# Tuning an antibody against PurS

The target is PurS, a subunit of the purine biosynthesis enzyme phosphoribosylformylglycinamidine synthase, from Armatimonadota. The site spans a helix bearing K58, E59, E62 and K63, the loop from N67 to I70 and the strand after it, and neighboring stretches around K11 and K41.

Target sequence: MARVKVTVTLKPALLDSQGKVVQSALTQLGYEGVDGVRIGKYVELTVPDSENIDAQVKEMCEKLLSNPVIEDYQFEVIR

Starting antibody Fv: VH: EVQLQESGPGLVKPSETLSLTCTVSGDPGSKFRLNWIRQPPGRALEWMGYINELGFTSYSLSLRSRITISRDTSKNQYSLRLSSVTAADTAMYYCALDDLGDEIKAYWGQGTTVTVSS VL: DIVLTQSPSSLSASVGDRVTITCRASESVSYEGIDLLHWFQQKPGKAPKLLIYLNTKLQSGVPSRFSGSGSGTDFTLTISSLQPEDFATYYCQQVDRLSYTFGQGTKLEIK

Every structure and outcome here comes from a model's prediction, not from an experiment. Antibody residues carry H: or L: for the heavy or light chain and are numbered sequentially along each; target residues have no prefix. Each variant is built on and compared with the template, the best design so far.

## 1. H:L54D + L:E32R

Would ordering H:L54D + L:E32R give me a better predicted binder than I have now? Yes, and it becomes the template.

L:E32 sits near the like-charged E71. Arginine instead forms a salt bridge with D16, hydrogen-bonds to Q18 and the I39 backbone, and rests against L10. H:L54 lies against K58 and E62; aspartate pairs with K58, though it is also close to the acidic E62. Better charge matching probably helps, but the credit cannot be divided.

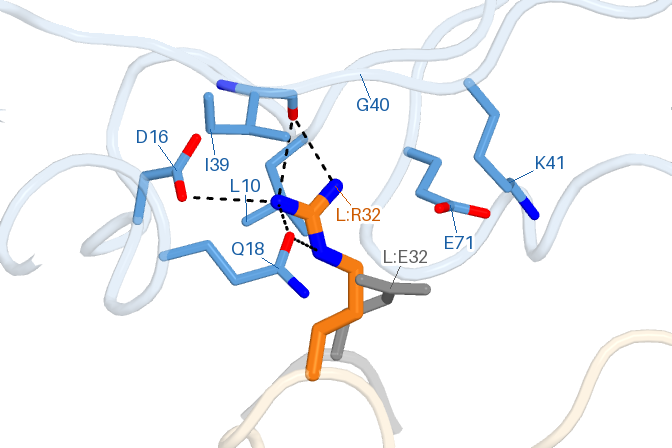
L:E32R near target L10, D16, Q18, I39 and E71, with the old side chain gray, the new one orange and target residues blue. In every panel, a dashed line is a polar contact in that particular model; some don't hold up in repeat predictions, and the text doesn't count them.

## 2. L:L36H

Is the L:L36H variant predicted to be a stronger binder? No, a weaker one.

This CDR-L1 leucine covers V69 and I70. Histidine keeps those contacts and adds a hydrogen bond to N67, so lost contacts are not the explanation. A polar ring may suit this greasy patch less well than leucine does.

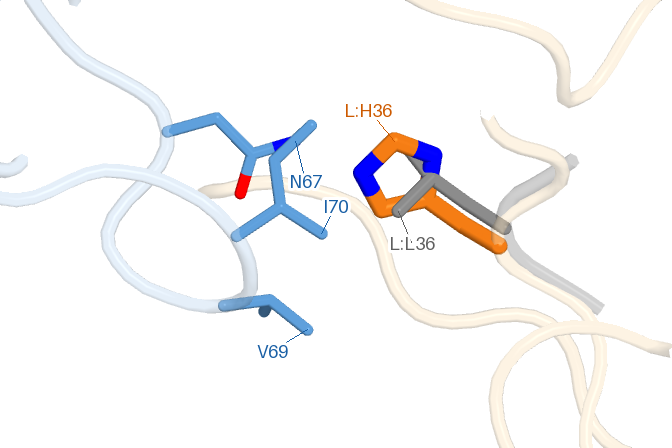
L:L36H beside target N67, V69 and I70.

## 3. H:I104T + L:Y31S

True or false: H:I104T + L:Y31S is expected to bind less tightly than the template. True.

L:Y31 hydrogen-bonds to K41 and E71 and leans on I70, whereas the short serine only grazes N67 and I70. In CDR-H3, threonine gives up H:I104's faint touch on V69. The H:K31 salt bridge to E62 and the H:L100 backbone bond to K11 also disappear. Either substitution could be responsible.

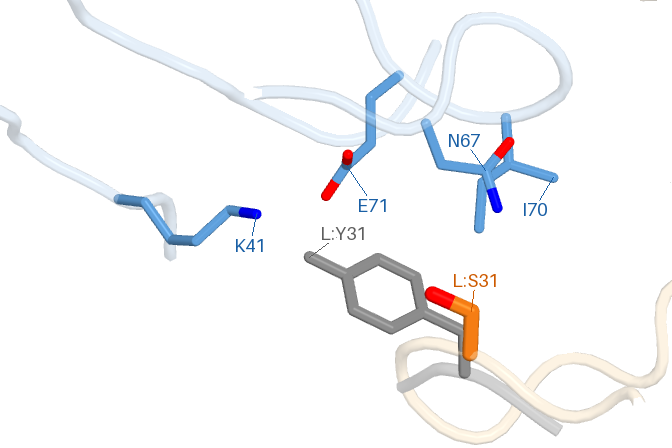
L:Y31S with target K41, N67, I70 and E71.

## 4. H:K31D + H:E53A

Would H:K31D + H:E53A give me a better binder in the model? No, a worse one.

Alanine removes an acid near E62, which looks helpful, and makes no steady contact itself. Aspartate at H:31, in CDR-H1, trades the lysine's salt bridge to E62 for one to K11, but lands near D72. One repulsion may simply replace another, though neither substitution is tested alone.

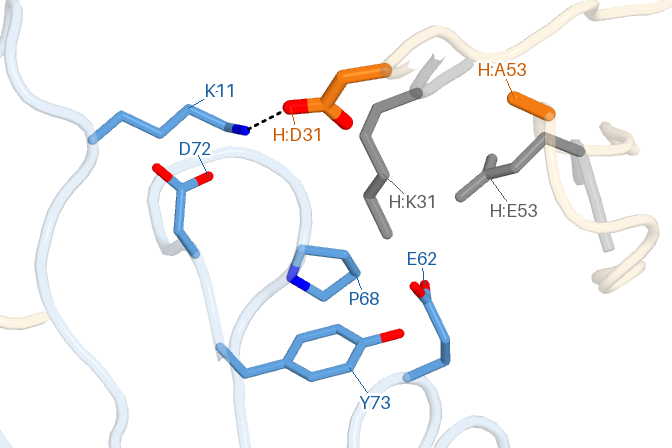
H:K31D + H:E53A among target K11, E62, P68 and D72.

## 5. L:Y100L

Is L:Y100L a stronger binder by prediction? Yes, stronger, and it is carried forward.

Neither tyrosine nor leucine at this CDR-L3 position makes steady contact with the target. The differences appear around E62: H:Y50 gains a hydrogen bond to it and H:N52 nestles against it, while H:K31 loses its salt bridge and H:E53 its unfavorable closeness. The benefit seems indirect, perhaps through how the two chains settle together.

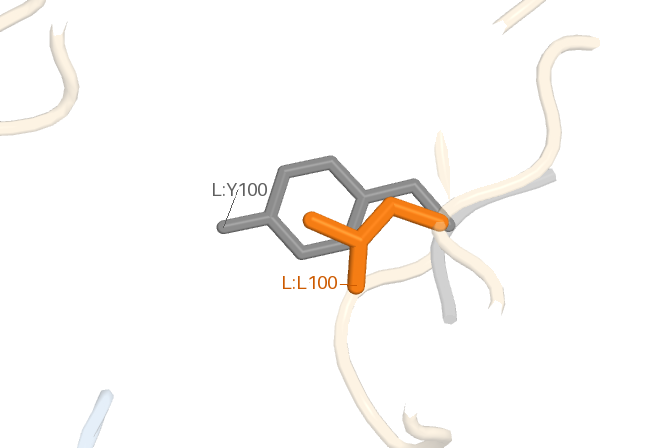
L:Y100L, with no target residue close enough to draw.

## 6. H:N52S + L:L36M

True or false: the model has H:N52S + L:L36M binding less tightly than the template. True, and by a wide margin.

Methionine still covers V69 and I70. Serine, however, loses the hydrogen bond and close fit that H:N52, in CDR-H2, has with E62. The H:R33 salt bridge and H:Y50 hydrogen bond to E62 go too, although H:K31 regains its bridge. Disruption of this polar cluster is a plausible cause, but methionine may share the blame.

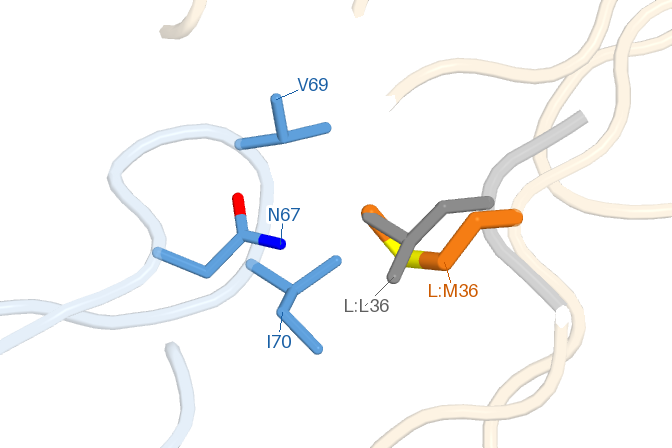
L:L36M next to target N67, V69 and I70.

## 7. H:F56I + H:I104L

Should I expect a better binder from H:F56I + H:I104L? Yes, and both substitutions join the template.

H:F56 lies along the helix at E59, E62 and K63; the smaller isoleucine meets K58, E59 and E62. Leucine at H:104 only brushes V69, as isoleucine does. Backbone hydrogen bonds appear from H:T57 to K63 and from L:V95 to N67. This suggests closer seating, which could stem from either substitution.

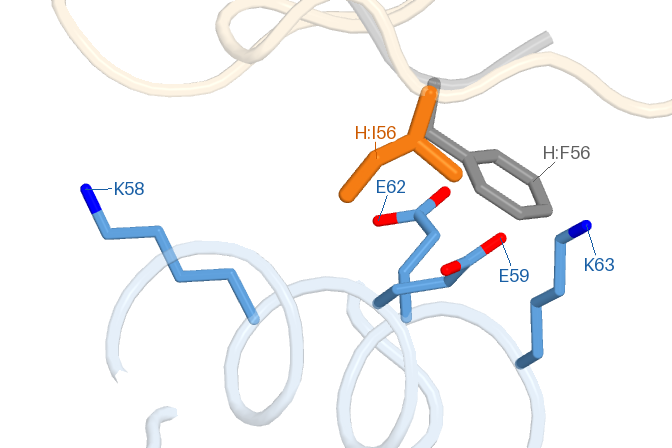
H:F56I along target K58, E59, E62 and K63.

## 8. H:G101F + L:V95A

Is H:G101F + L:V95A computed to bind more strongly? No, more weakly.

Alanine keeps the backbone bond to N67 but loses valine's nonpolar contact with V69. Phenylalanine adds bulk to CDR-H3 yet only skims K11, as glycine does. Reduced cover of V69 or the loss of a flexible glycine could explain the result.

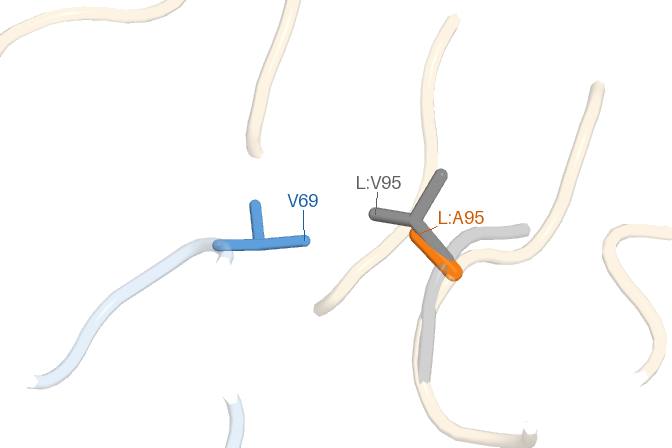
L:V95A beside target V69.

## 9. L:L54F

True or false: L:L54F is predicted to bind less tightly than the template. True, less tightly.

This CDR-L2 leucine rests on I70. Phenylalanine reaches L14 and V69 as well, but the L:V95 backbone bond to N67 is lost. The larger ring may nudge the light chain out of position, offsetting its broader contact.

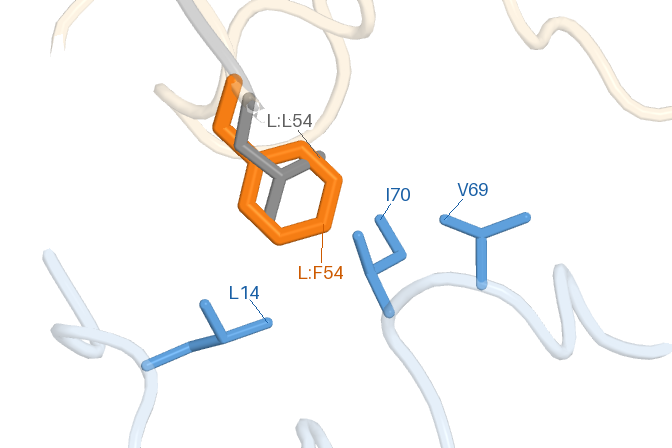
L:L54F against target L14, V69 and I70.

## 10. L:Y31K

Would ordering L:Y31K improve on my current binder, as modelled? No, it is about equivalent, and the template stays.

Lysine gives up tyrosine's hydrogen bonds to K41 and E71 and hardly reaches I70, and L:R32 loses a backbone bond to S17. The contacts do not explain why this costs so little. Tyrosine appears replaceable, which cautions against blaming its lost bonds for the outcome of variant 3.

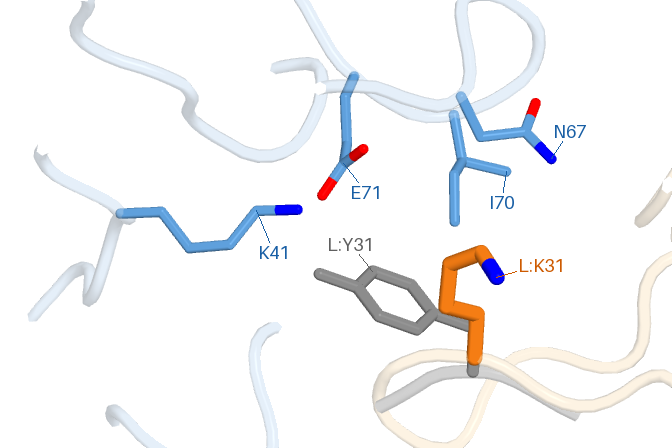
L:Y31K near target K41, N67, I70 and E71.

## 11. L:L54E

Is L:L54E a stronger binder in the prediction? No, it is far weaker.

Where leucine sits against I70, glutamate only glances off L14 and I70. L:I34 also loses L10, and L:L36 loses V69. A charge without a partner beside this nonpolar surface is probably costly. Together with the phenylalanine result, this suggests that both size and hydrophobicity matter here.

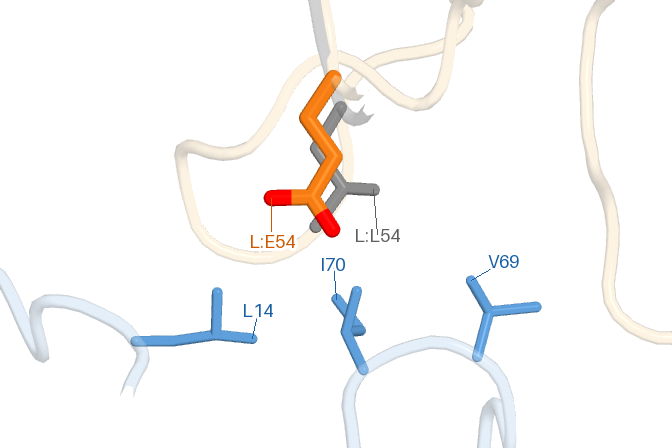
L:L54E facing target L14, V69 and I70.

## 12. H:R33W + H:T57W

True or false: H:R33W + H:T57W has weaker predicted binding than the template. True.

Tryptophan at H:33 gains contact with P68 and V69 but forfeits arginine's salt bridge to E62. At H:57, the backbone bond to K63 survives the new side chain. H:Y50 no longer engages E62, and H:N52 fits less closely against it. As in variant 6, H:K31 takes up a bridge to E62, apparently without making up for the disturbed cluster.

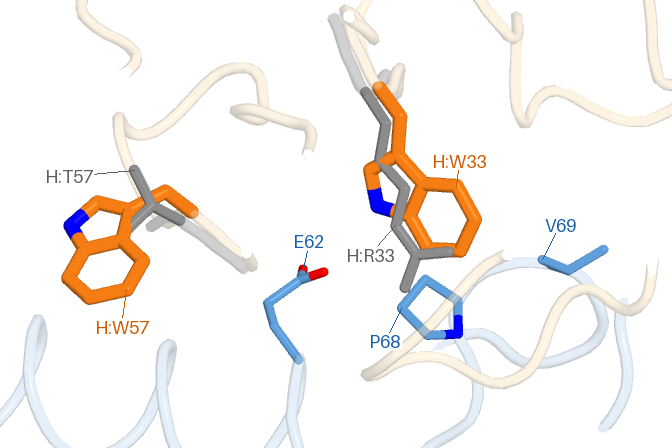
H:R33W + H:T57W with target E62, P68 and V69.

## 13. H:G101Y + L:R32T

Would the model give me a better binder with H:G101Y + L:R32T? No, a worse one.

Short, neutral threonine loses arginine's salt bridge to D16 and its hydrogen bonds to S17, Q18 and I39, keeping only faint contact with L10 and I70. Tyrosine at H:101 merely brushes K11 and D72. The lost arginine network is the likelier cause, though it is not isolated.

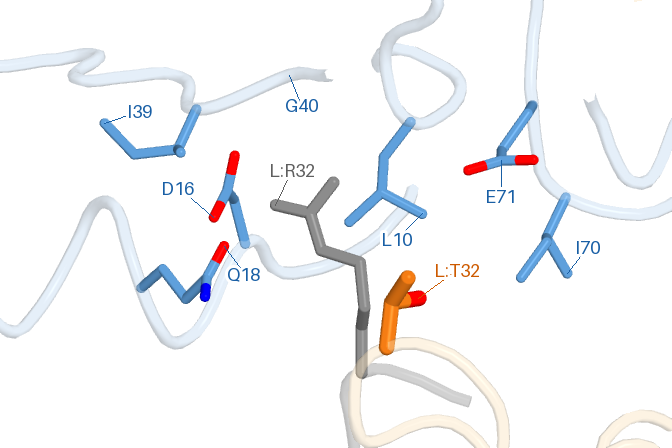
L:R32T near target L10, D16, Q18, I39 and I70.

## 14. H:L100F + L:R32D

Is H:L100F + L:R32D expected to be a stronger binder? No, a weaker one.

Phenylalanine preserves leucine's backbone bond to K11 and its contact with P68 and V69. Aspartate abandons the arginine network for a salt bridge with K41, which places it near E71, like the starting glutamate. Light-chain contacts with L14 and V69 also thin out. The pattern fits a preference for arginine at L:32, although phenylalanine may contribute.

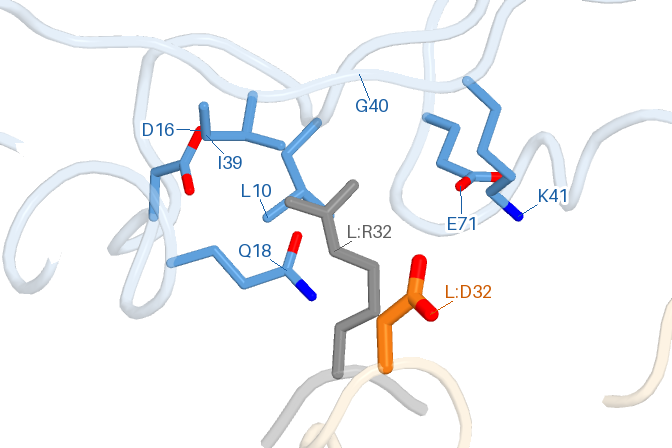
L:R32D among target D16, Q18, K41 and E71.

## 15. L:L36Q + L:L54D

True or false: L:L36Q + L:L54D is modelled to bind less tightly than the template. True, much less tightly.

Glutamine still touches V69 and I70, but with a polar side chain. Aspartate loses leucine's hold on I70 and scarcely meets L14. Heavy-chain packing against E62 and P68 also loosens. Both substitutions put polar groups by the nonpolar patch, echoing variants 2 and 11.

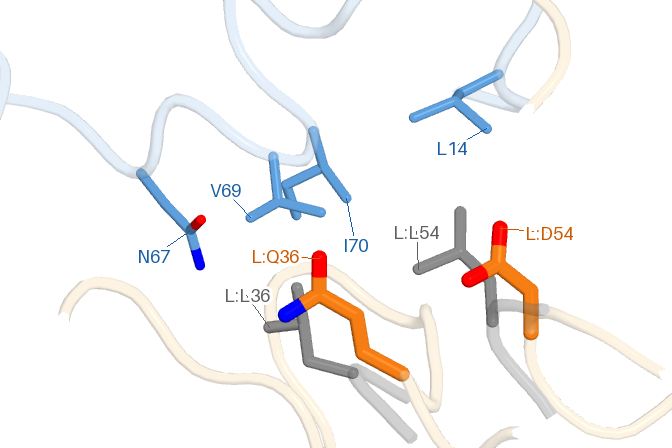
L:L36Q + L:L54D around target L14, N67, V69 and I70.

## The best design

Variant 7 is the best overall, carrying H:L54D, H:F56I, H:I104L, L:E32R and L:Y100L. It is predicted to bind far better than the starting antibody, with a confidently modelled interface.

Final sequence: VH: EVQLQESGPGLVKPSETLSLTCTVSGDPGSKFRLNWIRQPPGRALEWMGYINEDGITSYSLSLRSRITISRDTSKNQYSLRLSSVTAADTAMYYCALDDLGDELKAYWGQGTTVTVSS VL: DIVLTQSPSSLSASVGDRVTITCRASESVSYRGIDLLHWFQQKPGKAPKLLIYLNTKLQSGVPSRFSGSGSGTDFTLTISSLQPEDFATYYCQQVDRLSLTFGQGTKLEIK

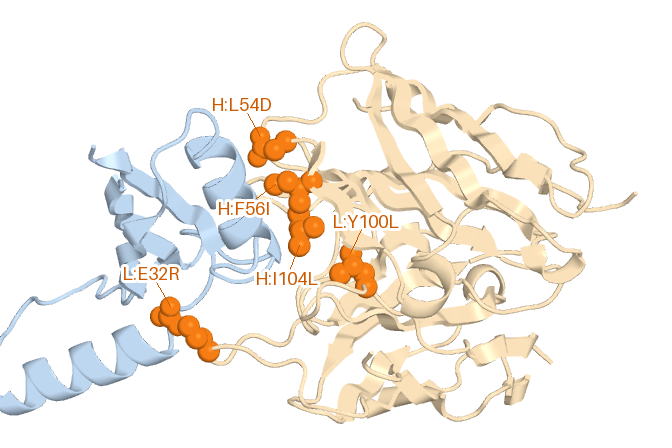
The whole final complex, with the target pale blue, the antibody pale orange and side chains that differ from the start as orange spheres.

## What this target wants

The predictions favor medium-sized aliphatic side chains around V69 and I70, supplied by L:I34, L:L36, L:L54, L:V95 and H:L100. The clearest evidence is for the leucines at L:36 and L:54, where single substitutions lower predicted binding.

Around that patch, they favor matched polar partners: a long, positive arginine at L:32 for D16 and Q18, and H:R33, H:Y50 and H:N52 gathered on E62. Aspartate at H:54 pairs with K58, and isoleucine at H:56 lies along the helix. These preferences rest on paired substitutions or modelled contacts, so they are less certain. Leucine is favored over tyrosine at L:100 despite making no steady contact, while L:31 tolerates lysine.

The predictions argue above all against an acid at L:54. They also disfavor an aromatic ring there, polar residues at L:36 and, more tentatively, acids at L:32, aromatics at H:101 and changes that break up the cluster on E62.